# Side-chain swaps in a minibinder against TsaE

The target was the tRNA threonylcarbamoyladenosine biosynthesis protein TsaE from Candidatus Yonathbacteria.

Target sequence: MAHDLVRALASARLSGRATVLALAGDLGAGKTALTKAIAHELGVAEDVTSPTFVLEKIYRLPKKMPFEHLVHIDAYRLEGVHELEAIGWDEALAHHGNLIVIEWPERVDQAIPHTAHTVRLRAVNETTREIIIPKSLVPLWPEPKTKKN

Starting minibinder: NLLDDLYVLVLLPNGAALFIRGGKPPFFYPNATDAQKEELKAAARERFRANGYSEEEIEERLAQAEEAYRAQ

Modelled complex:
């Protein structure tokens, strides 16, 4: 799943600005786990944890990857757009080499660009998650593969 | 109409999944045990019902996913 999502996001890359993935869902819905899987697909070797208290973590990516940086933001503790701007949001958005993954985008709704791809996650039960890929990414989604072992 | 988005139902921690969207048969990926397929189909029924599919339509679409999985 994360592999196909990264491919779709790479195909959706914008000229002159960052690609924004907004992850919406309740606590425990799998937002940070999906972010870890994305980071792994992009060649980040270290453990990825939510930057809830530090607000932002930036990872430099290998040259072969479709993005130059992974910018991981957790907006859970933010009270408004001003706090997001204070950590360099406008600068991060202006860099086309950035993939920005922002958790809790509803906390800073006015700052989320219309070009953002919002993926919604829901826990169906203890072991099952439902992931809703937005229609902005559906045409770019790789065709389902035949089974692999 | 009934499904405009792509819904991915995923079992943790193994990552077995069922992909559902309008206009295409549902598809299991990667390989899933019979028990895993039943769990994924239960979650898919909930999503199909929420989007207005009849029980007959739901079972037809899930049978297509089973046939595709067996036909490799």

All structures and binding outcomes described here were computed, and none was measured.

## Leu6→His/Tyr29→Arg

The first variant changed two binder loop residues. Leu6 had packed against the target's Ile133 and Trp141 and formed a backbone hydrogen bond with Ile133, while Tyr29 had no stable contact. The pair was predicted to be severely damaging, so the starting sequence remained the working design. No reliable bound structure emerged, and neither swap could be singled out.

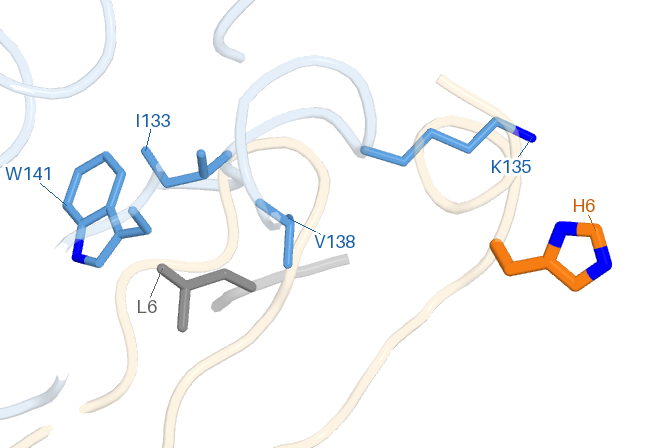
Leu6→His laid onto the earlier pose near target Ile133, Lys135, Val138 and Trp141, with the old side chain gray, the new one orange and target residues blue. Each close-up shows one of several predicted models, with close polar atoms joined by dashes; only those that persist from model to model count as bonds in the text.

## Ala43→Asn

Ala43, in the binder's first helix, only grazed the target's Val124 and Thr128. With asparagine there, the modelled interaction got weaker, and the swap was dropped. Asn43 did hydrogen-bond to Thr128, but this may not have repaid the cost of confining a larger, polar group.

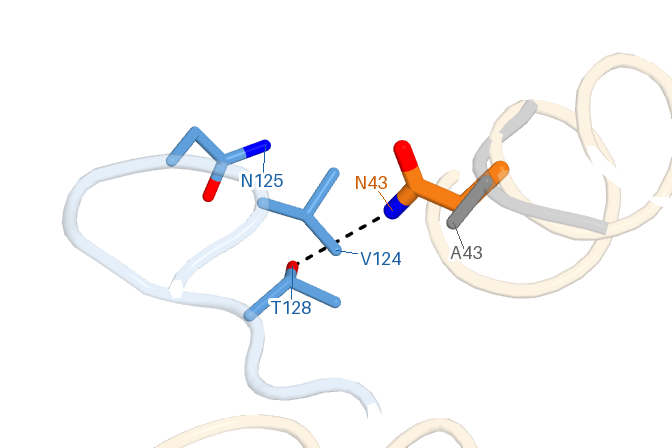
Ala43→Asn with target Val124, Asn125 and Thr128.

## Val10→Ile

Val10, in the binder's first strand, shared a backbone hydrogen bond with the target's Arg129. Isoleucine was predicted to be tolerated, without enough change to be adopted. It kept the bond and added packing against Arg129, the extra methylene apparently counting for little.

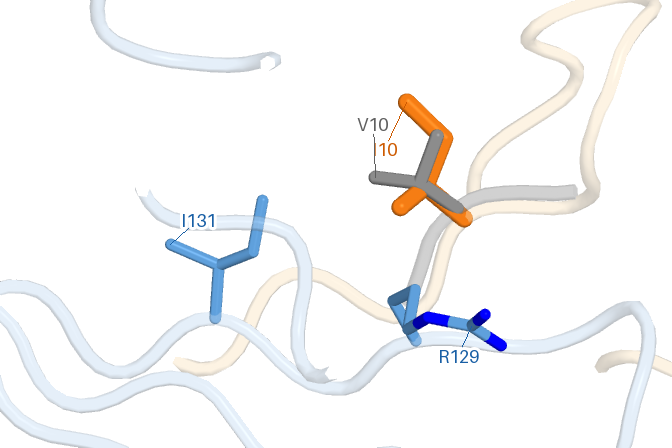
Val10→Ile with target Arg129 and Ile131.

## Tyr7→Lys

On the same binder strand, Tyr7 lay against the target's Glu130 and Ile132. Lysine was predicted to be damaging and was not kept. It touched both residues and formed a salt bridge with Glu130, which suggested that an exposed ion pair was a poor substitute for a broad ring.

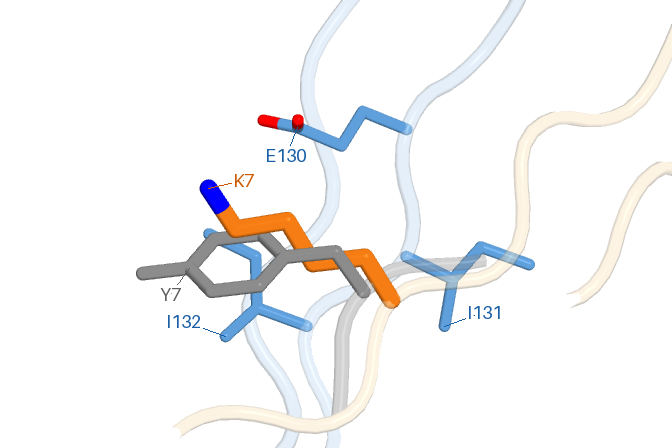
Tyr7→Lys with target Glu130, Ile131 and Ile132.

## Val10→Phe

This variant put an aromatic ring at binder position 10, where valine had bonded to the backbone of target Arg129. The modelled interaction got stronger, and this became the working design. Phe10 gave up that bond and packed against the target's Val124 and Glu130, probably covering surface that the shorter side chains could not.

The strand also appeared to have slipped by one residue: binder Tyr7 and Leu9 now paired with target Ile133 and Ile131, in place of Leu6 and Val8. The gain may therefore have owed as much to the new register as to the ring.

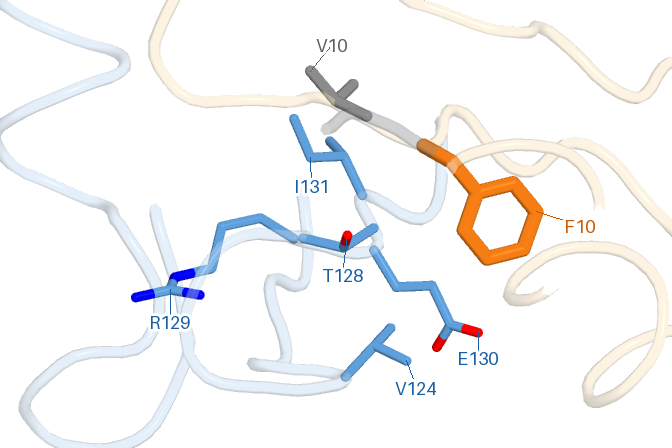
Val10→Phe with target Val124, Thr128, Arg129, Glu130 and Ile131.

## Tyr29→Gln

In the working design, the binder's Tyr29 now rested on target Met1 and Asp4 and hydrogen-bonded to Asp4 and Trp141. Replacing it with glutamine was predicted to be highly damaging, and tyrosine stayed. The variant could not be confidently placed on the target, perhaps because a flexible amide could not combine packing and hydrogen bonding as the rigid phenol had.

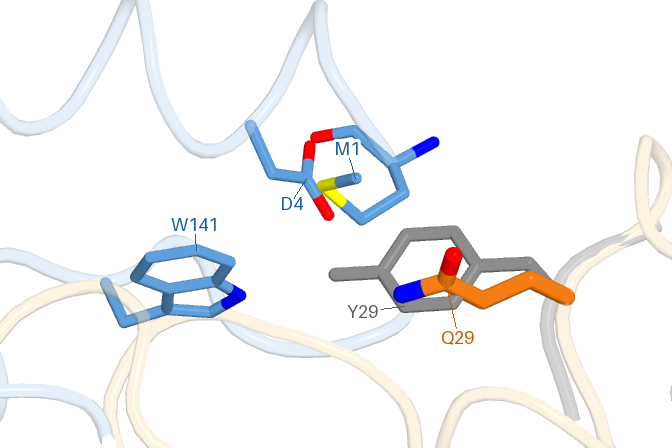
Tyr29→Gln laid onto the earlier pose near target Met1, Asp4 and Trp141.

## Pro13→Thr

Pro13, in the loop after the binder's first strand, packed against the target's Thr127. Threonine weakened the modelled interaction and was discarded. It made no lasting contact, and the loop may also have missed proline's restraint on the backbone.

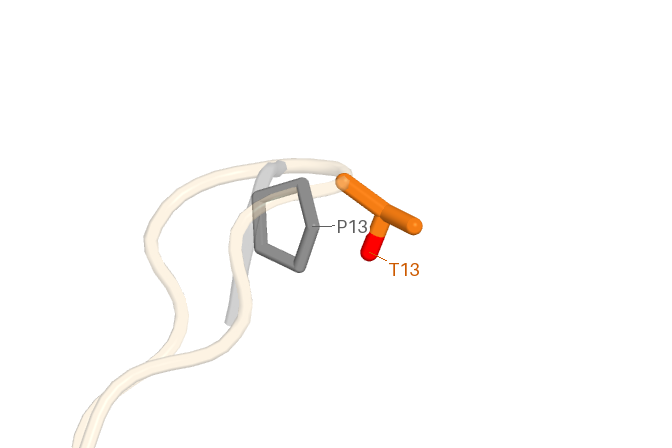
Pro13→Thr, with the old binder laid onto the new pose and no target residue near enough to draw.

## Tyr29→Val/Glu39→Val

Binder Tyr29 engaged the target's Met1, Asp4 and Trp141, and Glu39, in the first helix, hydrogen-bonded to target Thr127. Changing both to valine was predicted to be damaging, and the pair was rejected. Val29 lost touch with the target and Val39 only brushed its Thr128. Neither side chain could hydrogen-bond, so either loss could have contributed.

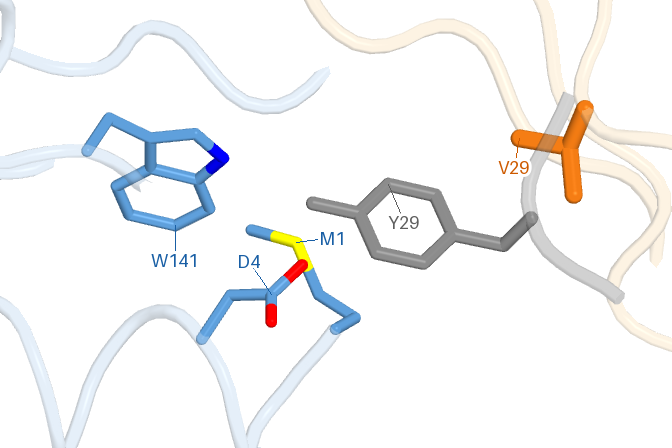
Tyr29→Val with target Met1, Asp4 and Trp141.

## Phe19→Met/Tyr29→Gln

Phe19, in the binder's second strand, packed against target Ile133 and Trp141, the latter also a partner of Tyr29. The modelled interaction got weaker with both swapped, and the working design stood. Met19 touched only Trp141, and Gln29 held no contact. The decline was milder than with glutamine alone, hinting that methionine was not the cause.

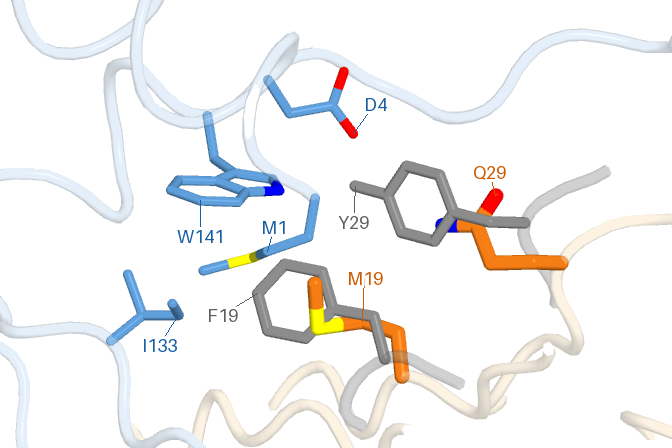
Phe19→Met/Tyr29→Gln with target Met1, Asp4, Ile133 and Trp141.

## Tyr7→Leu/Gln72→Lys

Binder Tyr7 now paired with the backbone of target Ile133 and packed on Val138, while the binder's last residue, Gln72, skimmed target Lys147. These swaps made the modelled interaction much weaker and were set aside. Leu7 lay against target Glu130 instead, suggesting a displaced strand, and Lys72 had no stable partner. Repulsion from Lys147 may also have played a part.

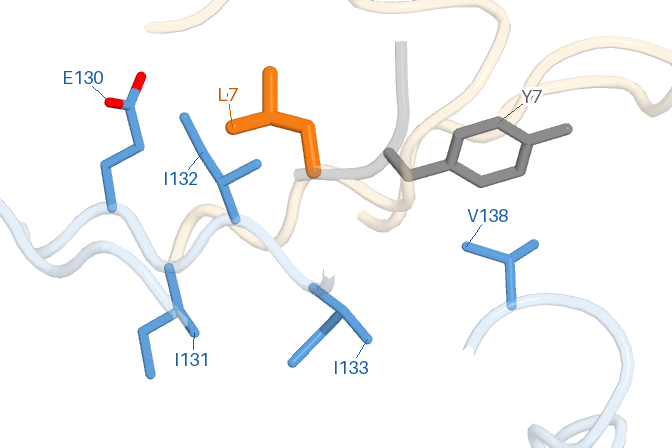
Tyr7→Leu with target Glu130, Ile131, Ile132, Ile133 and Val138.

## Glu46→Asp

Glu46, in the binder's first helix, made only glancing contact with the target's Val124. Aspartate was predicted to be damaging and was not adopted. The shorter side chain no longer reached the target. So small a contact hardly explained the result, though aspartate's lower helix propensity might have.

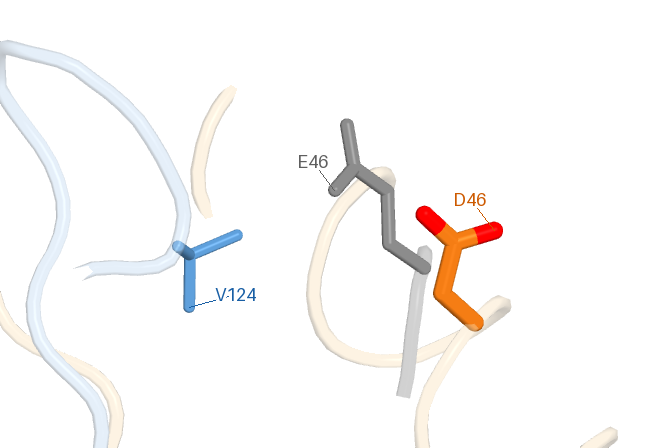
Glu46→Asp with target Val124.

## Phe10→Glu/Tyr29→Arg

Here charges replaced two binder rings: Phe10, which covered target Val124 and Glu130, and Tyr29, which met target Met1, Asp4 and Trp141. The combination was predicted to be severely damaging and went no further. No trustworthy complex was obtained. Glu10 would have brought a like charge near Glu130, but its effect could not be separated from the loss of the tyrosine.

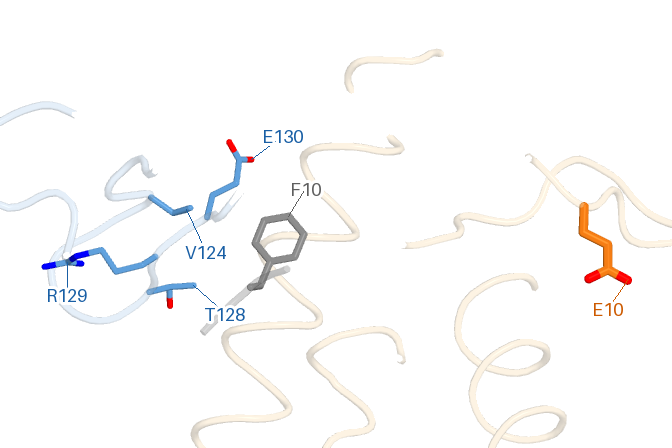
Phe10→Glu laid onto the earlier pose near target Val124, Thr128, Arg129 and Glu130.

## Arg47→Phe/Ala71→Gln

Arg47, in the binder's first helix, formed a salt bridge with target Glu130, close to the like charge of target Arg122. Ala71, in the second helix, grazed target Lys147. The variant had a weaker modelled interaction and was dropped. Phe47 scarcely reached Glu130 and Gln71 stayed marginal, making the lost salt bridge the likelier, though unproven, cause.

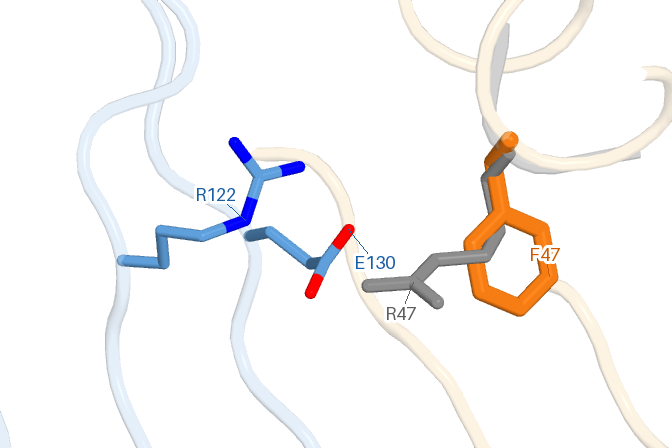
Arg47→Phe with target Arg122 and Glu130.

## Ala17→Leu

Ala17, in the binder's second strand, had no regular contact with the target. Leucine was predicted to be tolerated, leaving the interaction about level, and alanine was retained. Leu17 reached the target's Met1, but extra packing on this terminal residue seemed to add little.

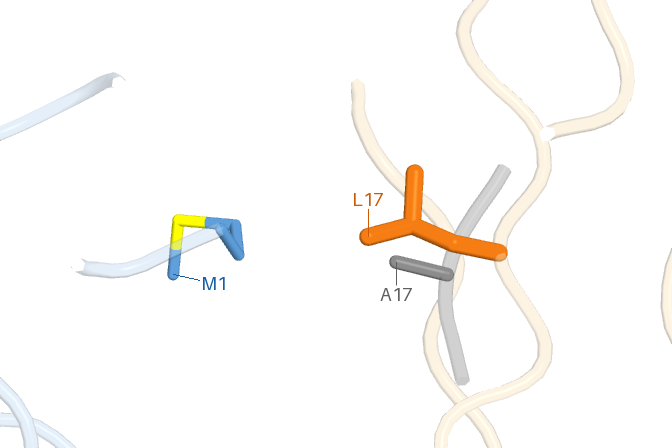
Ala17→Leu with target Met1.

## Tyr29→Ile

This swap put a branched hydrocarbon where binder Tyr29 had met the target's Met1, Asp4 and Trp141. The modelled interaction got weaker, so tyrosine remained. Like valine and glutamine, isoleucine kept none of those contacts, suggesting that the site needed the reach of the ring together with its hydroxyl.

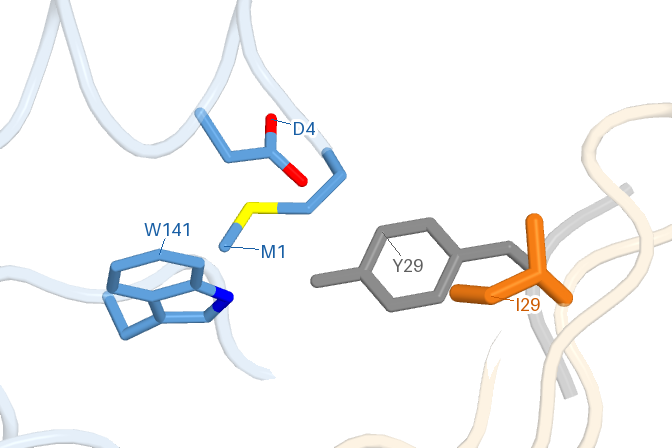
Tyr29→Ile with target Met1, Asp4 and Trp141.

## Phe27→Ile

The binder's loop residue Phe27 rested on the target's Pro144. Isoleucine was predicted to be damaging and was not carried forward. It still touched Pro144, so the contacts offered no clear explanation, although aromatic faces generally stack well on proline.

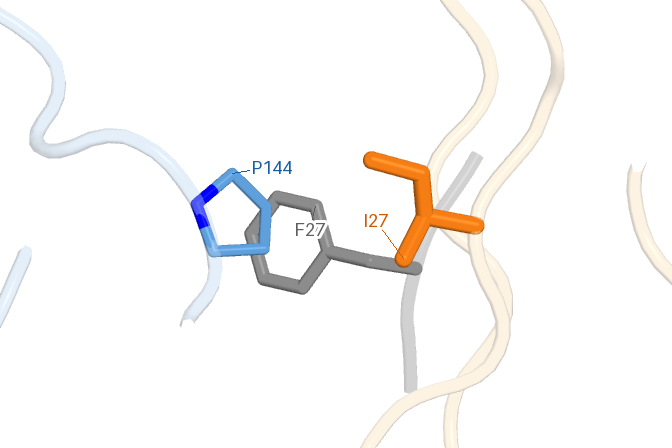
Phe27→Ile with target Pro144.

## Leu6→His/Leu9→Ile

Binder Leu6 no longer had a stable contact, whereas Leu9 packed on target Met1 and paired with the backbone of Ile131. Together the swaps were predicted to be advantageous, and the variant became the working design. His6 settled against the target's Ile132, Pro134 and Lys135. Ile9 kept leucine's contacts and added target Ile133 and Trp141.

A β-branched residue suits a strand and may have filled this hydrophobic patch better, but neither swap was tested alone. Unlike the first variant, this one introduced histidine with Tyr29 intact and the strand already shifted.

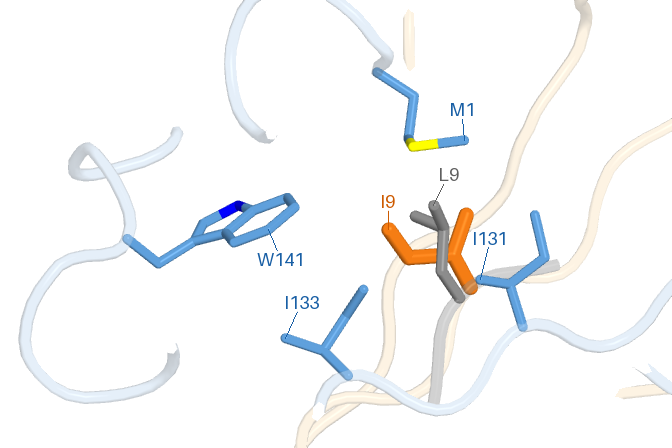
Leu9→Ile with target Met1, Ile131, Ile133 and Trp141.

## His6→Asp/Pro13→Asn

These swaps flanked the binder's first strand, where His6 lay on target Ile132, Pro134 and Lys135, and Pro13 on target Thr127. The modelled interaction became far weaker, and both were rejected. Asp6 lost contact altogether, while Asn13 still touched Thr127 and hydrogen-bonded to the backbone of target Glu126 and Thr127. Binder Leu2, Phe10 and Leu12 also lost packing. The new bonds apparently could not offset a strand seated less well at both ends.

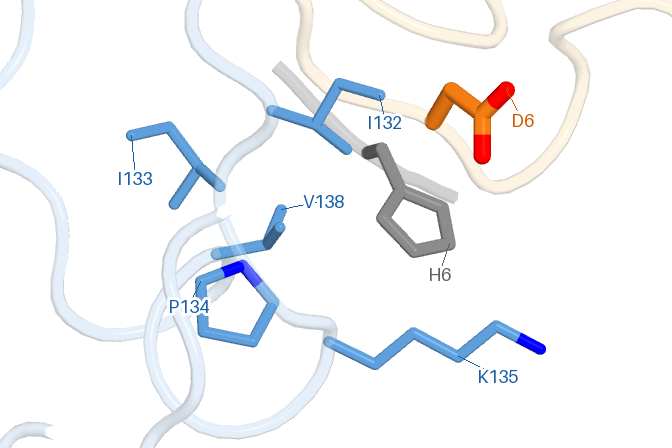
His6→Asp with target Ile132, Ile133, Pro134, Lys135 and Val138.

## Phe19→Met

Binder Phe19, by now packed against the target's Trp141 and Pro144, was this time swapped alone. Methionine was predicted to be advantageous and was kept. It touched the same residues, while binder Tyr29 regained a hydrogen bond to Trp141. The flexible side chain may have let these neighbors fit more comfortably around the tryptophan.

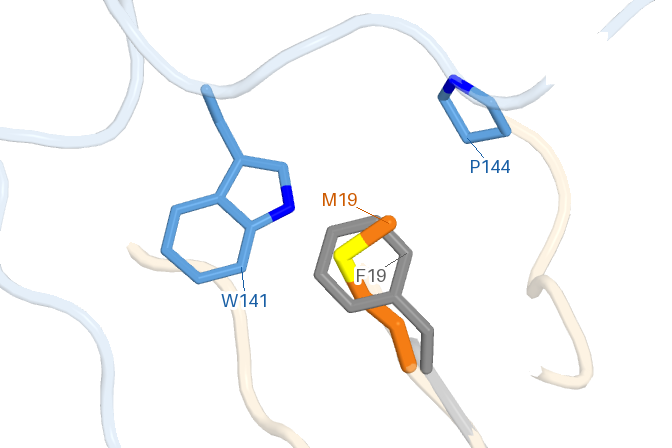
Phe19→Met with target Trp141 and Pro144.

## The resulting design

The best design overall carried Leu6→His/Leu9→Ile/Val10→Phe/Phe19→Met. Its modelled interaction was much stronger than that of the starting design, and its interface was predicted with confidence.

Final minibinder: NLLDDHYVIFLLPNGAALMIRGGKPPFFYPNATDAQKEELKAAARERFRANGYSEEEIEERLAQAEEAYRAQ

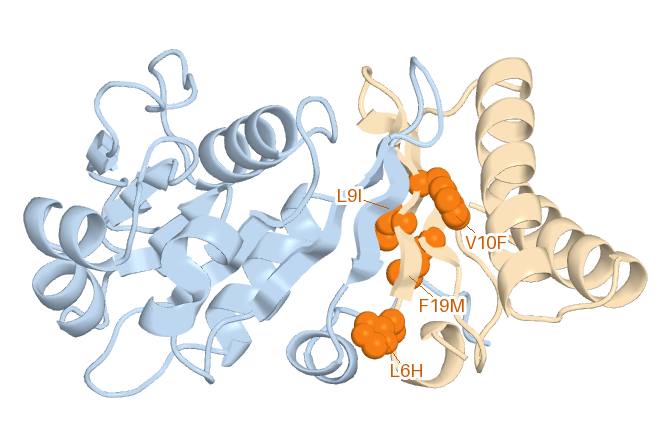
The whole final complex, with the target pale blue, the binder pale orange and the side chains that differ from the start as orange spheres.

## What the predictions favored

The predictions favored a binder strand paired along the target's own, with binder Tyr7, Ile9 and Leu11 bonded to the backbone of target Ile133, Ile131 and Arg129. Side chains in this stretch fared best when hydrophobic or aromatic, notably tyrosine at 7 and phenylalanine at 10, the latter over target Val124 and Glu130. Histidine at 6 and isoleucine at 9 were favored as a pair, and proline suited position 13.

Around the target's Trp141 and Pro144, the preferred binder residues were a flexible methionine at 19, an aromatic ring at 27 and, most consistently, tyrosine at 29, which also reached target Met1 and Asp4. From the binder's helix, Glu39 and Arg47 supplied polar contacts to target Thr127 and Glu130, although neither was tested in isolation, and alanine at 43 and glutamate at 46 were better left unchanged.

The predictions argued against trading interface rings for charged or small aliphatic side chains, and against removing the proline. They also gave little reason to pursue added contacts for their own sake, since several variants gained a hydrogen bond or salt bridge while the modelled interaction got weaker.